Biochemist: The target is a cysteine peptidase of the peptidase M15 family, possibly just one domain of it, and the binder is a nanobody.

Target sequence: MTLGENQEAFMRDVEKLLIYLHINGYYVRGGELERTQAQQEIYYNTGKSKTMQSNHLKRCAIDLHIFKNGVWLQSKQDLQEIGNYWESLNSLNRWGGNFTSFLDTPHFERNC

Starting design: QVQLQESGGGLVQPGGSLRLSCAASGFTGEVFLSSWVRQAPGEGREWVSFILERGGRKYYADSVKGRFTIARDNVKNTLYLLMDSLKSDDTAVYYCAKYVDDDNAYIKQYWGQGTQVTVSS

Computed backbone of the complex, before any changes:
């Protein structure tokens, strides 16, 4: 599967996630989609990222800020069901709330 | 051709029960989310319940939790809504809606024609 095909499959899964969220009464704001190499270097050098190989560099990751009843949901517990749904859509899908080395609850990716 | 057909609506007294059915055919892609949506006279559409087709997890609006049950029969390709303890506020046209991923297009949404539920004393 080409990088472009992975990016397209990723975006279809993002559409499914947004449908799930909106039907279930969440409000969503977009965060970072594409991250440049320069920004990745800053994040790595300041400890905000643990890798130089982020899926944001490939346009295969997105940050989503998720709200319900006017409350910004940030904890793993509050978002776990949403993360579980994301990972159920494809075996390559990973939710940052399940990362073992760094908790990143806004992060949704296709690990391609 | 995709077809969705709701049935099982009718007139009931408060506290009564109904079972709605949604028969589905003609899908060429994966149905990944199936839902019930209702619309009362003069109001917008309100989601009632949905089921995620992978894994079968069920969701309910707060207004119907504990009273309504969504179910599916994948052999008959039929979605159900079991409605108990009906109230006058449940009066609406009930629609079945399904979301489909066919890999070669954007996510498609299909709706049935609706079935009327009327709860009156």
């Amino acid at each position: 599967m080409t990088l472009g095909e992975n990016q397209e499959a990723f975006m279809r899964d993002v559409e499914k996630l947004l449908i799930y969220l909106h039907i279930n009464g969440y409000y969503v704001r977009g965060g970072e989609l594409e991250r440049t190499q320069a920004q990745q270097e800053i994040y790595y050098n300041t400890g905000k990222s643990k890798t130089m190989q982020s899926n944001h560099l490939k346009r295969c990751a997105i940050d989503l800020h998720i709200f319900k009843n006017g409350v910004w949901l940030q904890s793993k517990q509050d978002l776990q069901e949403i993360g579980n749904y994301w990972e159920s859509l494809n075996s390559l899908n990973r939710w940052g709330g399940n990362f073992t080395s760094f908790l990143d609850t806004p992060h949704f990716e296709r690990n391609c | 051709q995709v077809q969705l057909q709701e049935s099982g609506g009718g007139l009931v007294q408060p506290g009564g029960s109904l079972r709605l059915s949604c028969a589905a055919s003609g899908f060429t892609g994966e149905v990944f989310l199936s839902s019930w949506v209702r619309q009362a006279p003069g109001e917008g559409r309100e989601w009632v319940s949905f089921i995620l087709e992978r894994g079968g997890r069920k969701y309910y609006a707060d207004s119907v939790k504990g009273r309504f049950t969504i179910a599916r029969d994948n052999v008959k390709n039929t979605l159900y809504l079991l409605m108990d303890s009906l109230k006058s506020d449940d009066t609406a046209v009930y629609y079945c809606a399904k979301y489909v991923d066919d890999d070669n297009a954007y996510i498609k949404q299909y709706w049935g024609q609706g079935t009327q539920v009327t709860v009156s004393s």

How does the nanobody sit?

Structural biologist: It lies across a mostly helical surface. The structures and binding effects here are all computed, and would take experiments to confirm. Numbering runs sequentially along each chain, with no antibody scheme.

The binder's Leu33, Trp47, Phe50, Leu52 and Tyr99 cover a hydrophobic patch formed by the target's Ile19, Tyr20, Ile23 and Tyr85. In CDR2, Arg54 reaches the target's Leu89, while Arg57 and Tyr59 meet its Glu81. Phe32 of CDR1 joins Asp101 and Ile107 of CDR3 around the target's Lys16.

Biochemist: What does D103G do in CDR3?

Structural biologist: It is predicted to boost binding greatly, and this candidate becomes the working design. Aspartate and glycine both only graze the target's Arg12, and the binder's Arg57 stops packing against Glu81, so the contacts don't explain the gain. Perhaps glycine lets the loop settle more comfortably.

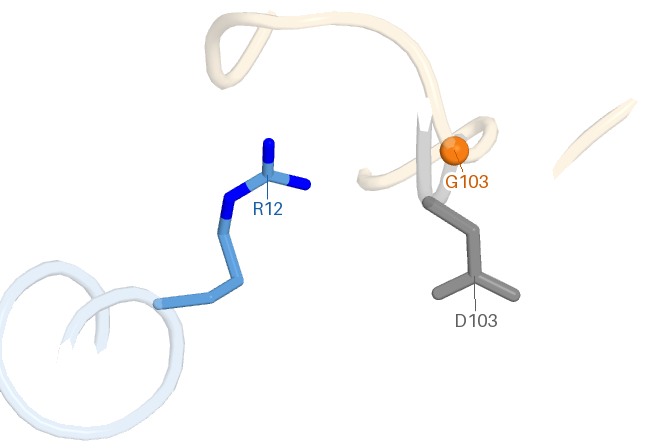
D103G near the target's Arg12, with the old side chain gray, the new residue orange and target residues blue. Only one of the repeated predictions is pictured each time, with dashes for its possible hydrogen bonds; only those that persist from model to model count as bonds in the text.

Biochemist: And adding G55N, in CDR2?

Structural biologist: That is predicted to boost binding, so it is carried forward too. Glycine makes no lasting contact, whereas asparagine brushes the target's Tyr85 and Ser88. The binder's neighboring Arg54 also settles against Leu89, suggesting a better seated loop.

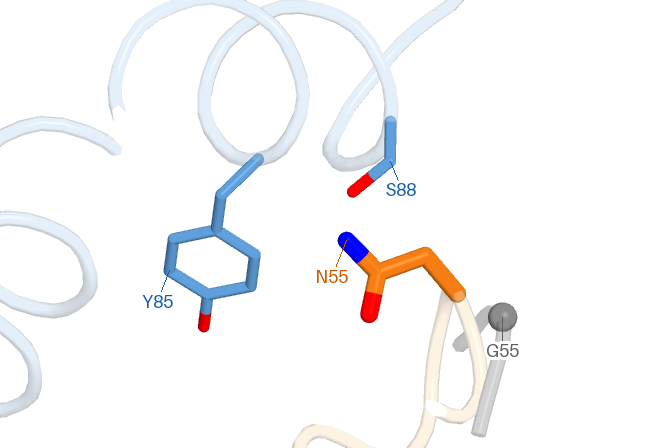
G55N with the target's Tyr85 and Ser88.

Biochemist: How does serine compare there, in N55S?

Structural biologist: It is predicted to diminish binding, and Asn55 stays. The light contacts with the target's Tyr85 and Ser88 disappear, along with Arg54's packing against Leu89. Serine is also polar, but may be too short to reach.

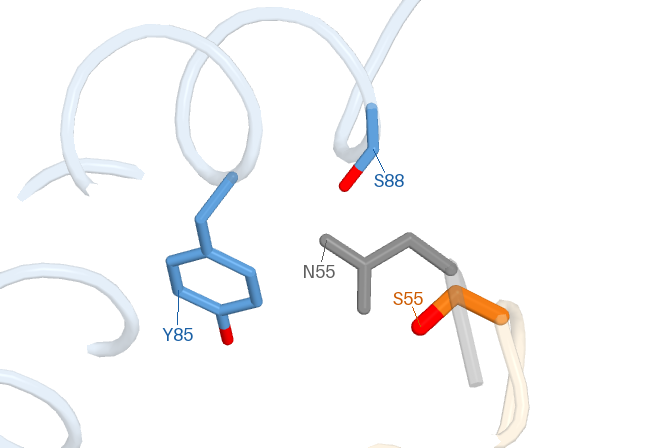
N55S with the target's Tyr85 and Ser88.

Biochemist: What about Y59H, further along CDR2?

Structural biologist: Predicted binding is essentially unchanged, so the working design keeps tyrosine. Tyr59 lies against the target's Tyr20, Asn24 and Glu81, hydrogen bonding to Tyr20 and Glu81. Histidine still rests on Tyr20 and bonds to Asn24 instead, which may offset what it loses.

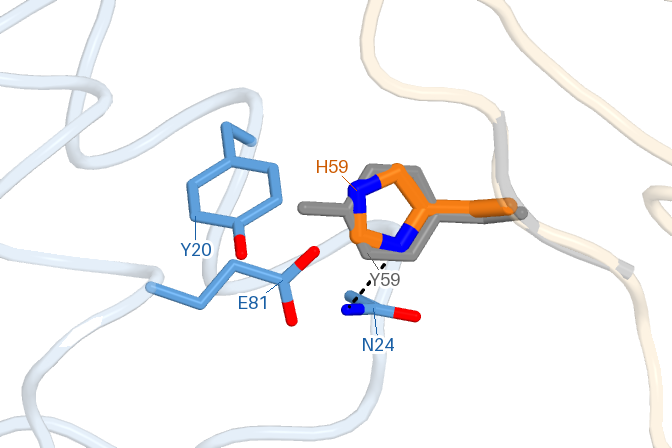
Y59H with the target's Tyr20, Asn24 and Glu81.

Biochemist: What happens with F32L in CDR1?

Structural biologist: This mutation is predicted to diminish binding sharply. Leucine touches the target's Lys16 as phenylalanine does, but the binder's Tyr99 loses contact with Ile23. The ring may help organize the surrounding side chains.

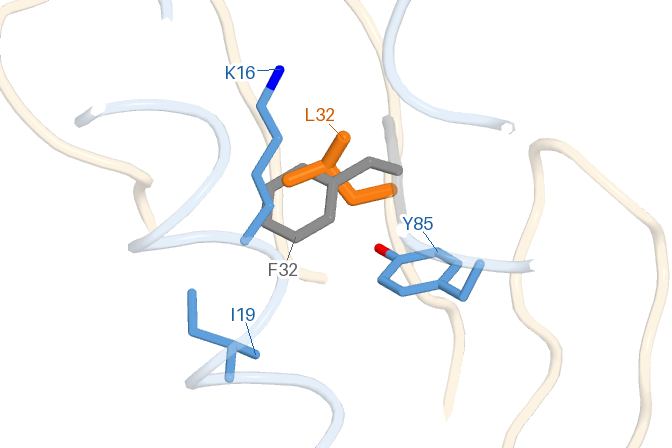
F32L with the target's Lys16, Ile19 and Tyr85.

Biochemist: And E30W, in the same loop?

Structural biologist: Binding is predicted to diminish greatly. Glutamate just skims the target's Lys16, while tryptophan presses against both Lys16 and Leu89. However, the binder's Arg54 loses its packing on Leu89, and its Asp101 ends up near the target's Asp13. That displacement and the like charges probably outweigh the added contact.

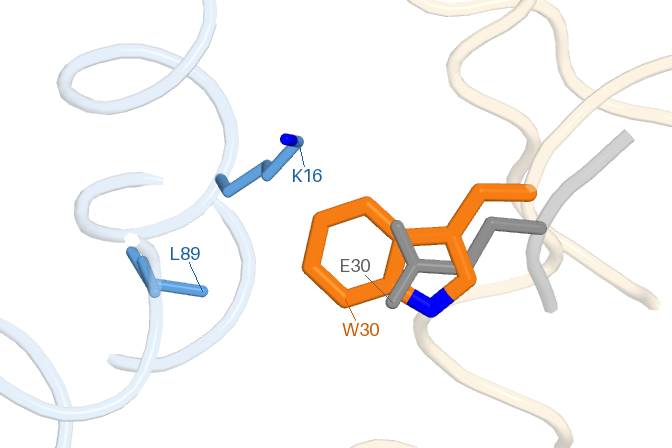
E30W with the target's Lys16 and Leu89.

Biochemist: How does D101Y fare in CDR3?

Structural biologist: It is predicted to diminish binding severely. Asp101 lies against the target's Lys16 and forms a salt bridge with it, which neutral tyrosine cannot do. The candidate has no reliable modelled placement, so blaming the lost charge is an inference.

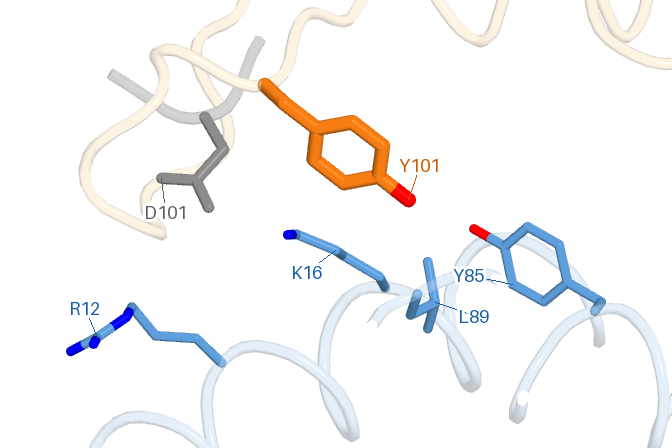
D101Y with the target's Arg12, Lys16, Tyr85 and Leu89.

Biochemist: What does R54Y do to CDR2's part of the interface?

Structural biologist: It is predicted to diminish binding substantially. Arg54 rests against the target's Ser88 and Leu89 and hydrogen bonds to their backbone at the end of a helix. Tyrosine leans on Tyr85 and Ser88 without those bonds, and packing alone seems a poor substitute.

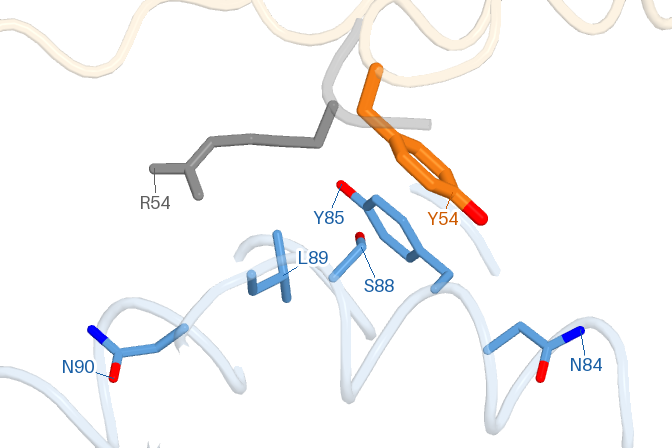
R54Y with the target's Asn84, Tyr85, Ser88, Leu89 and Asn90.

Biochemist: And Y99L in CDR3?

Structural biologist: Leucine is predicted to diminish binding by a wide margin. Tyr99 spans the target's Ile19 and Ile23, and a smaller side chain may fail to cover them despite being hydrophobic. The new pose is too uncertain to tell.

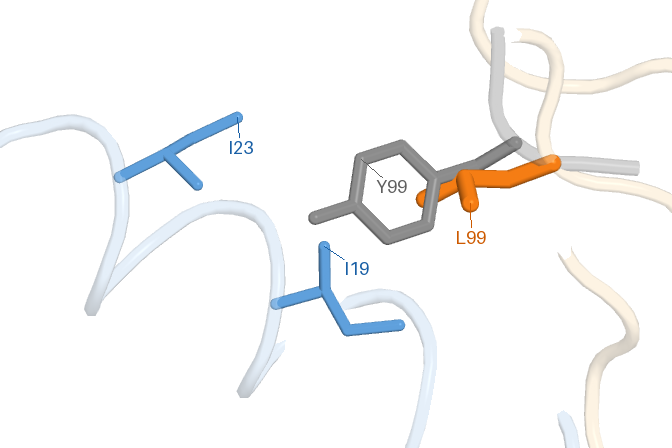
Y99L with the target's Ile19 and Ile23.

Biochemist: Back in CDR1, what about F32Q?

Structural biologist: That is predicted to diminish binding steeply. The candidate cannot be placed with confidence, but polar glutamine plausibly lacks the broad nonpolar face that Phe32 lays against the target's Lys16.

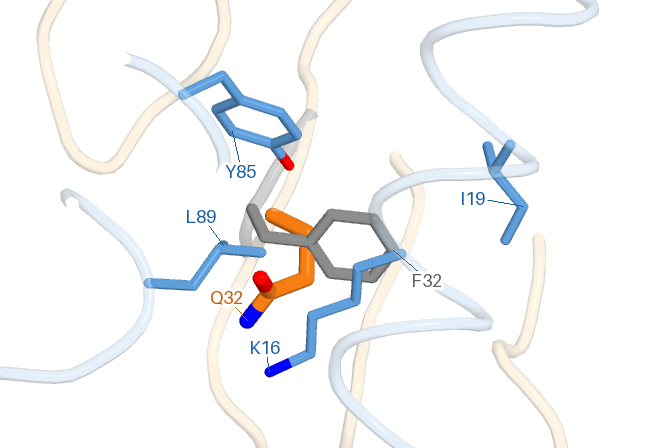
F32Q laid onto the earlier design's pose, with the target's Lys16, Ile19, Tyr85 and Leu89.

Biochemist: What comes of Y106D in CDR3?

Structural biologist: It is predicted to boost binding, and joins D103G and G55N in the working design. Tyrosine has no persistent contact, while aspartate lightly touches the target's Arg12. A negative charge near that arginine may help, though no salt bridge appears.

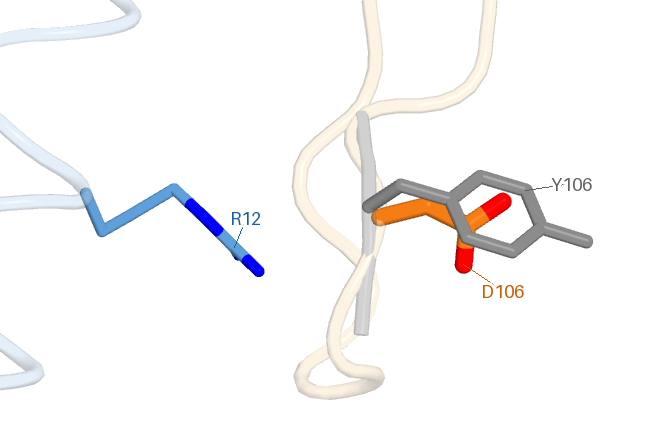
Y106D with the target's Arg12.

Biochemist: On that background, what does Y99D do?

Structural biologist: Binding is predicted to diminish drastically. Aspartate gives up tyrosine's contacts with the target's Ile19 and Ile23 and finds no steady replacement. The binder also loses Leu33's packing against Ile23, Arg54's against Ser88, and Asn104's backbone hydrogen bond to Arg12. A short, charged side chain probably suits this greasy patch so poorly that the wider interface shifts.

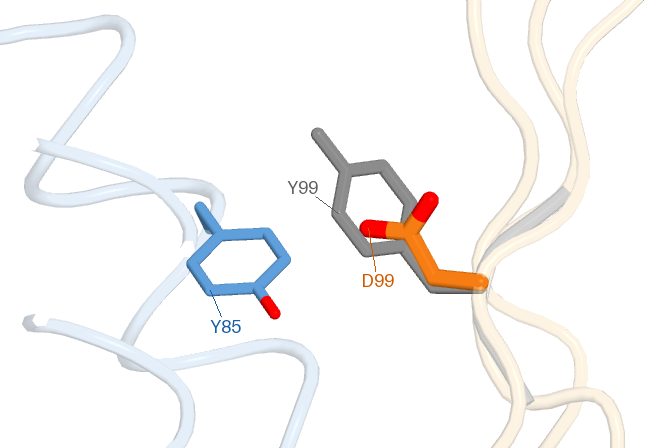
Y99D, with the old binder laid onto the new pose and the target's Tyr85 drawn.

Biochemist: And I107W, also in CDR3?

Structural biologist: It is predicted to diminish binding strongly. Ile107 now sits against the target's Arg12 and Glu15. Tryptophan contacts Glu15 and Ile19 and hydrogen bonds to Glu15, but the binder's Ala105 loses its backbone bond to Arg12, and Arg54 its packing against Ser88. The extra bulk may push the nanobody out of position.

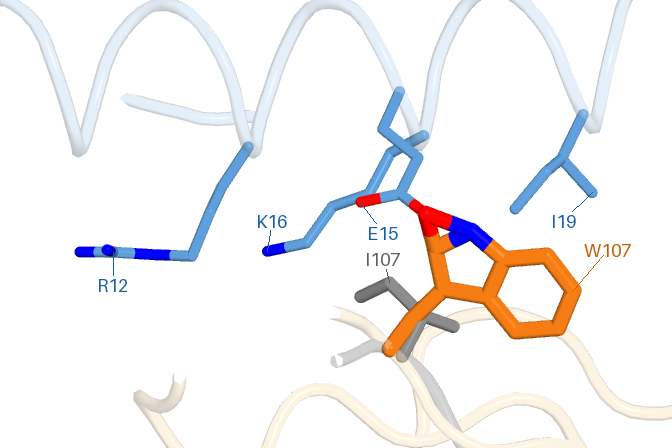
I107W with the target's Arg12, Glu15, Lys16 and Ile19.

Biochemist: How does R54Y fare now that the binder has Asp106?

Structural biologist: Again it is predicted to diminish binding greatly, this time without a trustworthy pose. Losing arginine's hydrogen bonds to the target's Ser88 and Leu89 remains the likely reason.

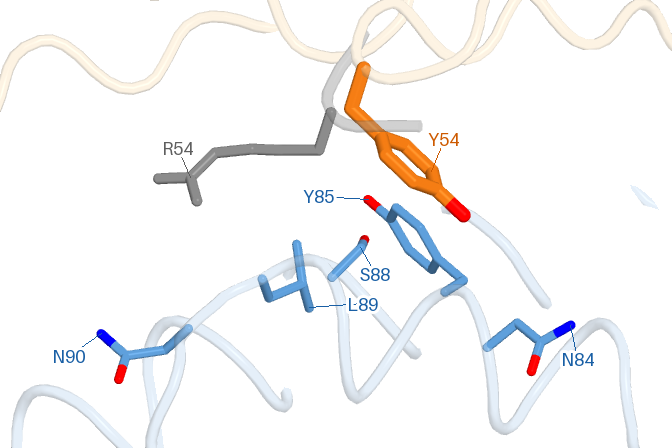
R54Y with the target's Asn84, Tyr85, Ser88, Leu89 and Asn90.

Biochemist: What about F32M in CDR1?

Structural biologist: Methionine is predicted to diminish binding heavily. In the working design, Phe32 contacts the target's Lys16 and Ile19, while this candidate's placement is uncertain. Taken with leucine and glutamine, the result suggests that the flat aromatic shape matters beyond hydrophobicity.

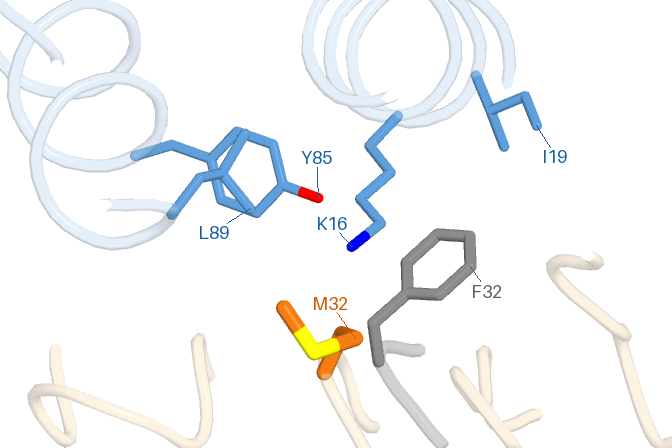
F32M with the target's Lys16, Ile19, Tyr85 and Leu89.

Biochemist: And R54G in CDR2?

Structural biologist: Removing that side chain is predicted to diminish binding sharply. Glycine keeps neither the packing nor the hydrogen bonds with the target's Ser88 and Leu89. Since tyrosine also fares badly, the site seems to need arginine's reach and hydrogen bond donors.

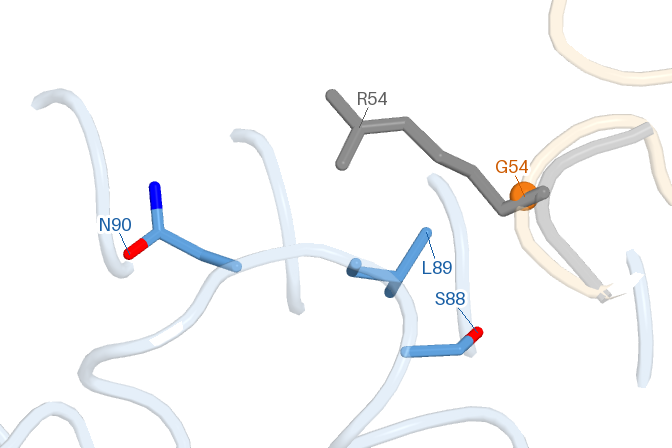
R54G with the target's Ser88, Leu89 and Asn90.

Biochemist: Which candidate ranks best overall?

Structural biologist: The one carrying G55N, D103G and Y106D. Together they are predicted to boost binding greatly over the starting design, and the interface is modelled with confidence.

Final design: QVQLQESGGGLVQPGGSLRLSCAASGFTGEVFLSSWVRQAPGEGREWVSFILERNGRKYYADSVKGRFTIARDNVKNTLYLLMDSLKSDDTAVYYCAKYVDDGNADIKQYWGQGTQVTVSS

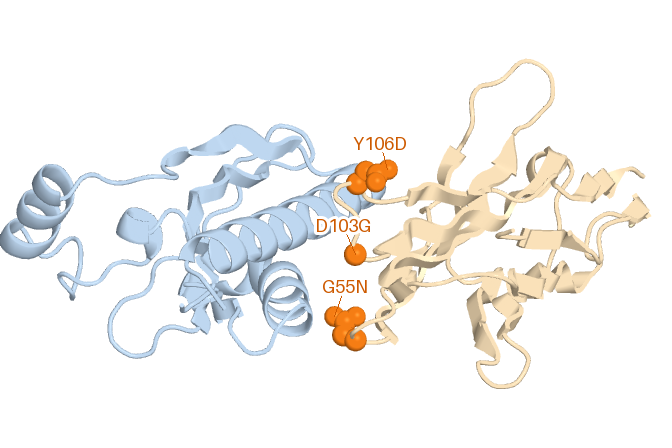
The final complex, with the target pale blue, the binder pale orange and side chains that differ from the start as orange spheres.

Biochemist: So what does this target want from a binder?

Structural biologist: The predictions favor aromatic rings at binder positions 32 and 99, covering the target's Lys16, Ile19 and Ile23. Leu33, Trp47, Phe50 and Leu52 complete the hydrophobic contact, though no candidate varies them. On either side, the predictions favor Arg54 bonding to the target's backbone at Ser88 and Leu89, and a negative Asp101 pairing with its Arg12 and Lys16.

Around those anchors, the preferred binder has asparagine at 55, glycine at 103, aspartate at 106 and a compact isoleucine at 107, with the backbone of 104 and 105 bonding to the target's Arg12. Position 59 accepts tyrosine or histidine. The predictions argue against smaller or charged replacements for the central rings, against giving up Arg54 or Asp101, and against tryptophan at 30 or 107, where new contacts come at the expense of existing ones.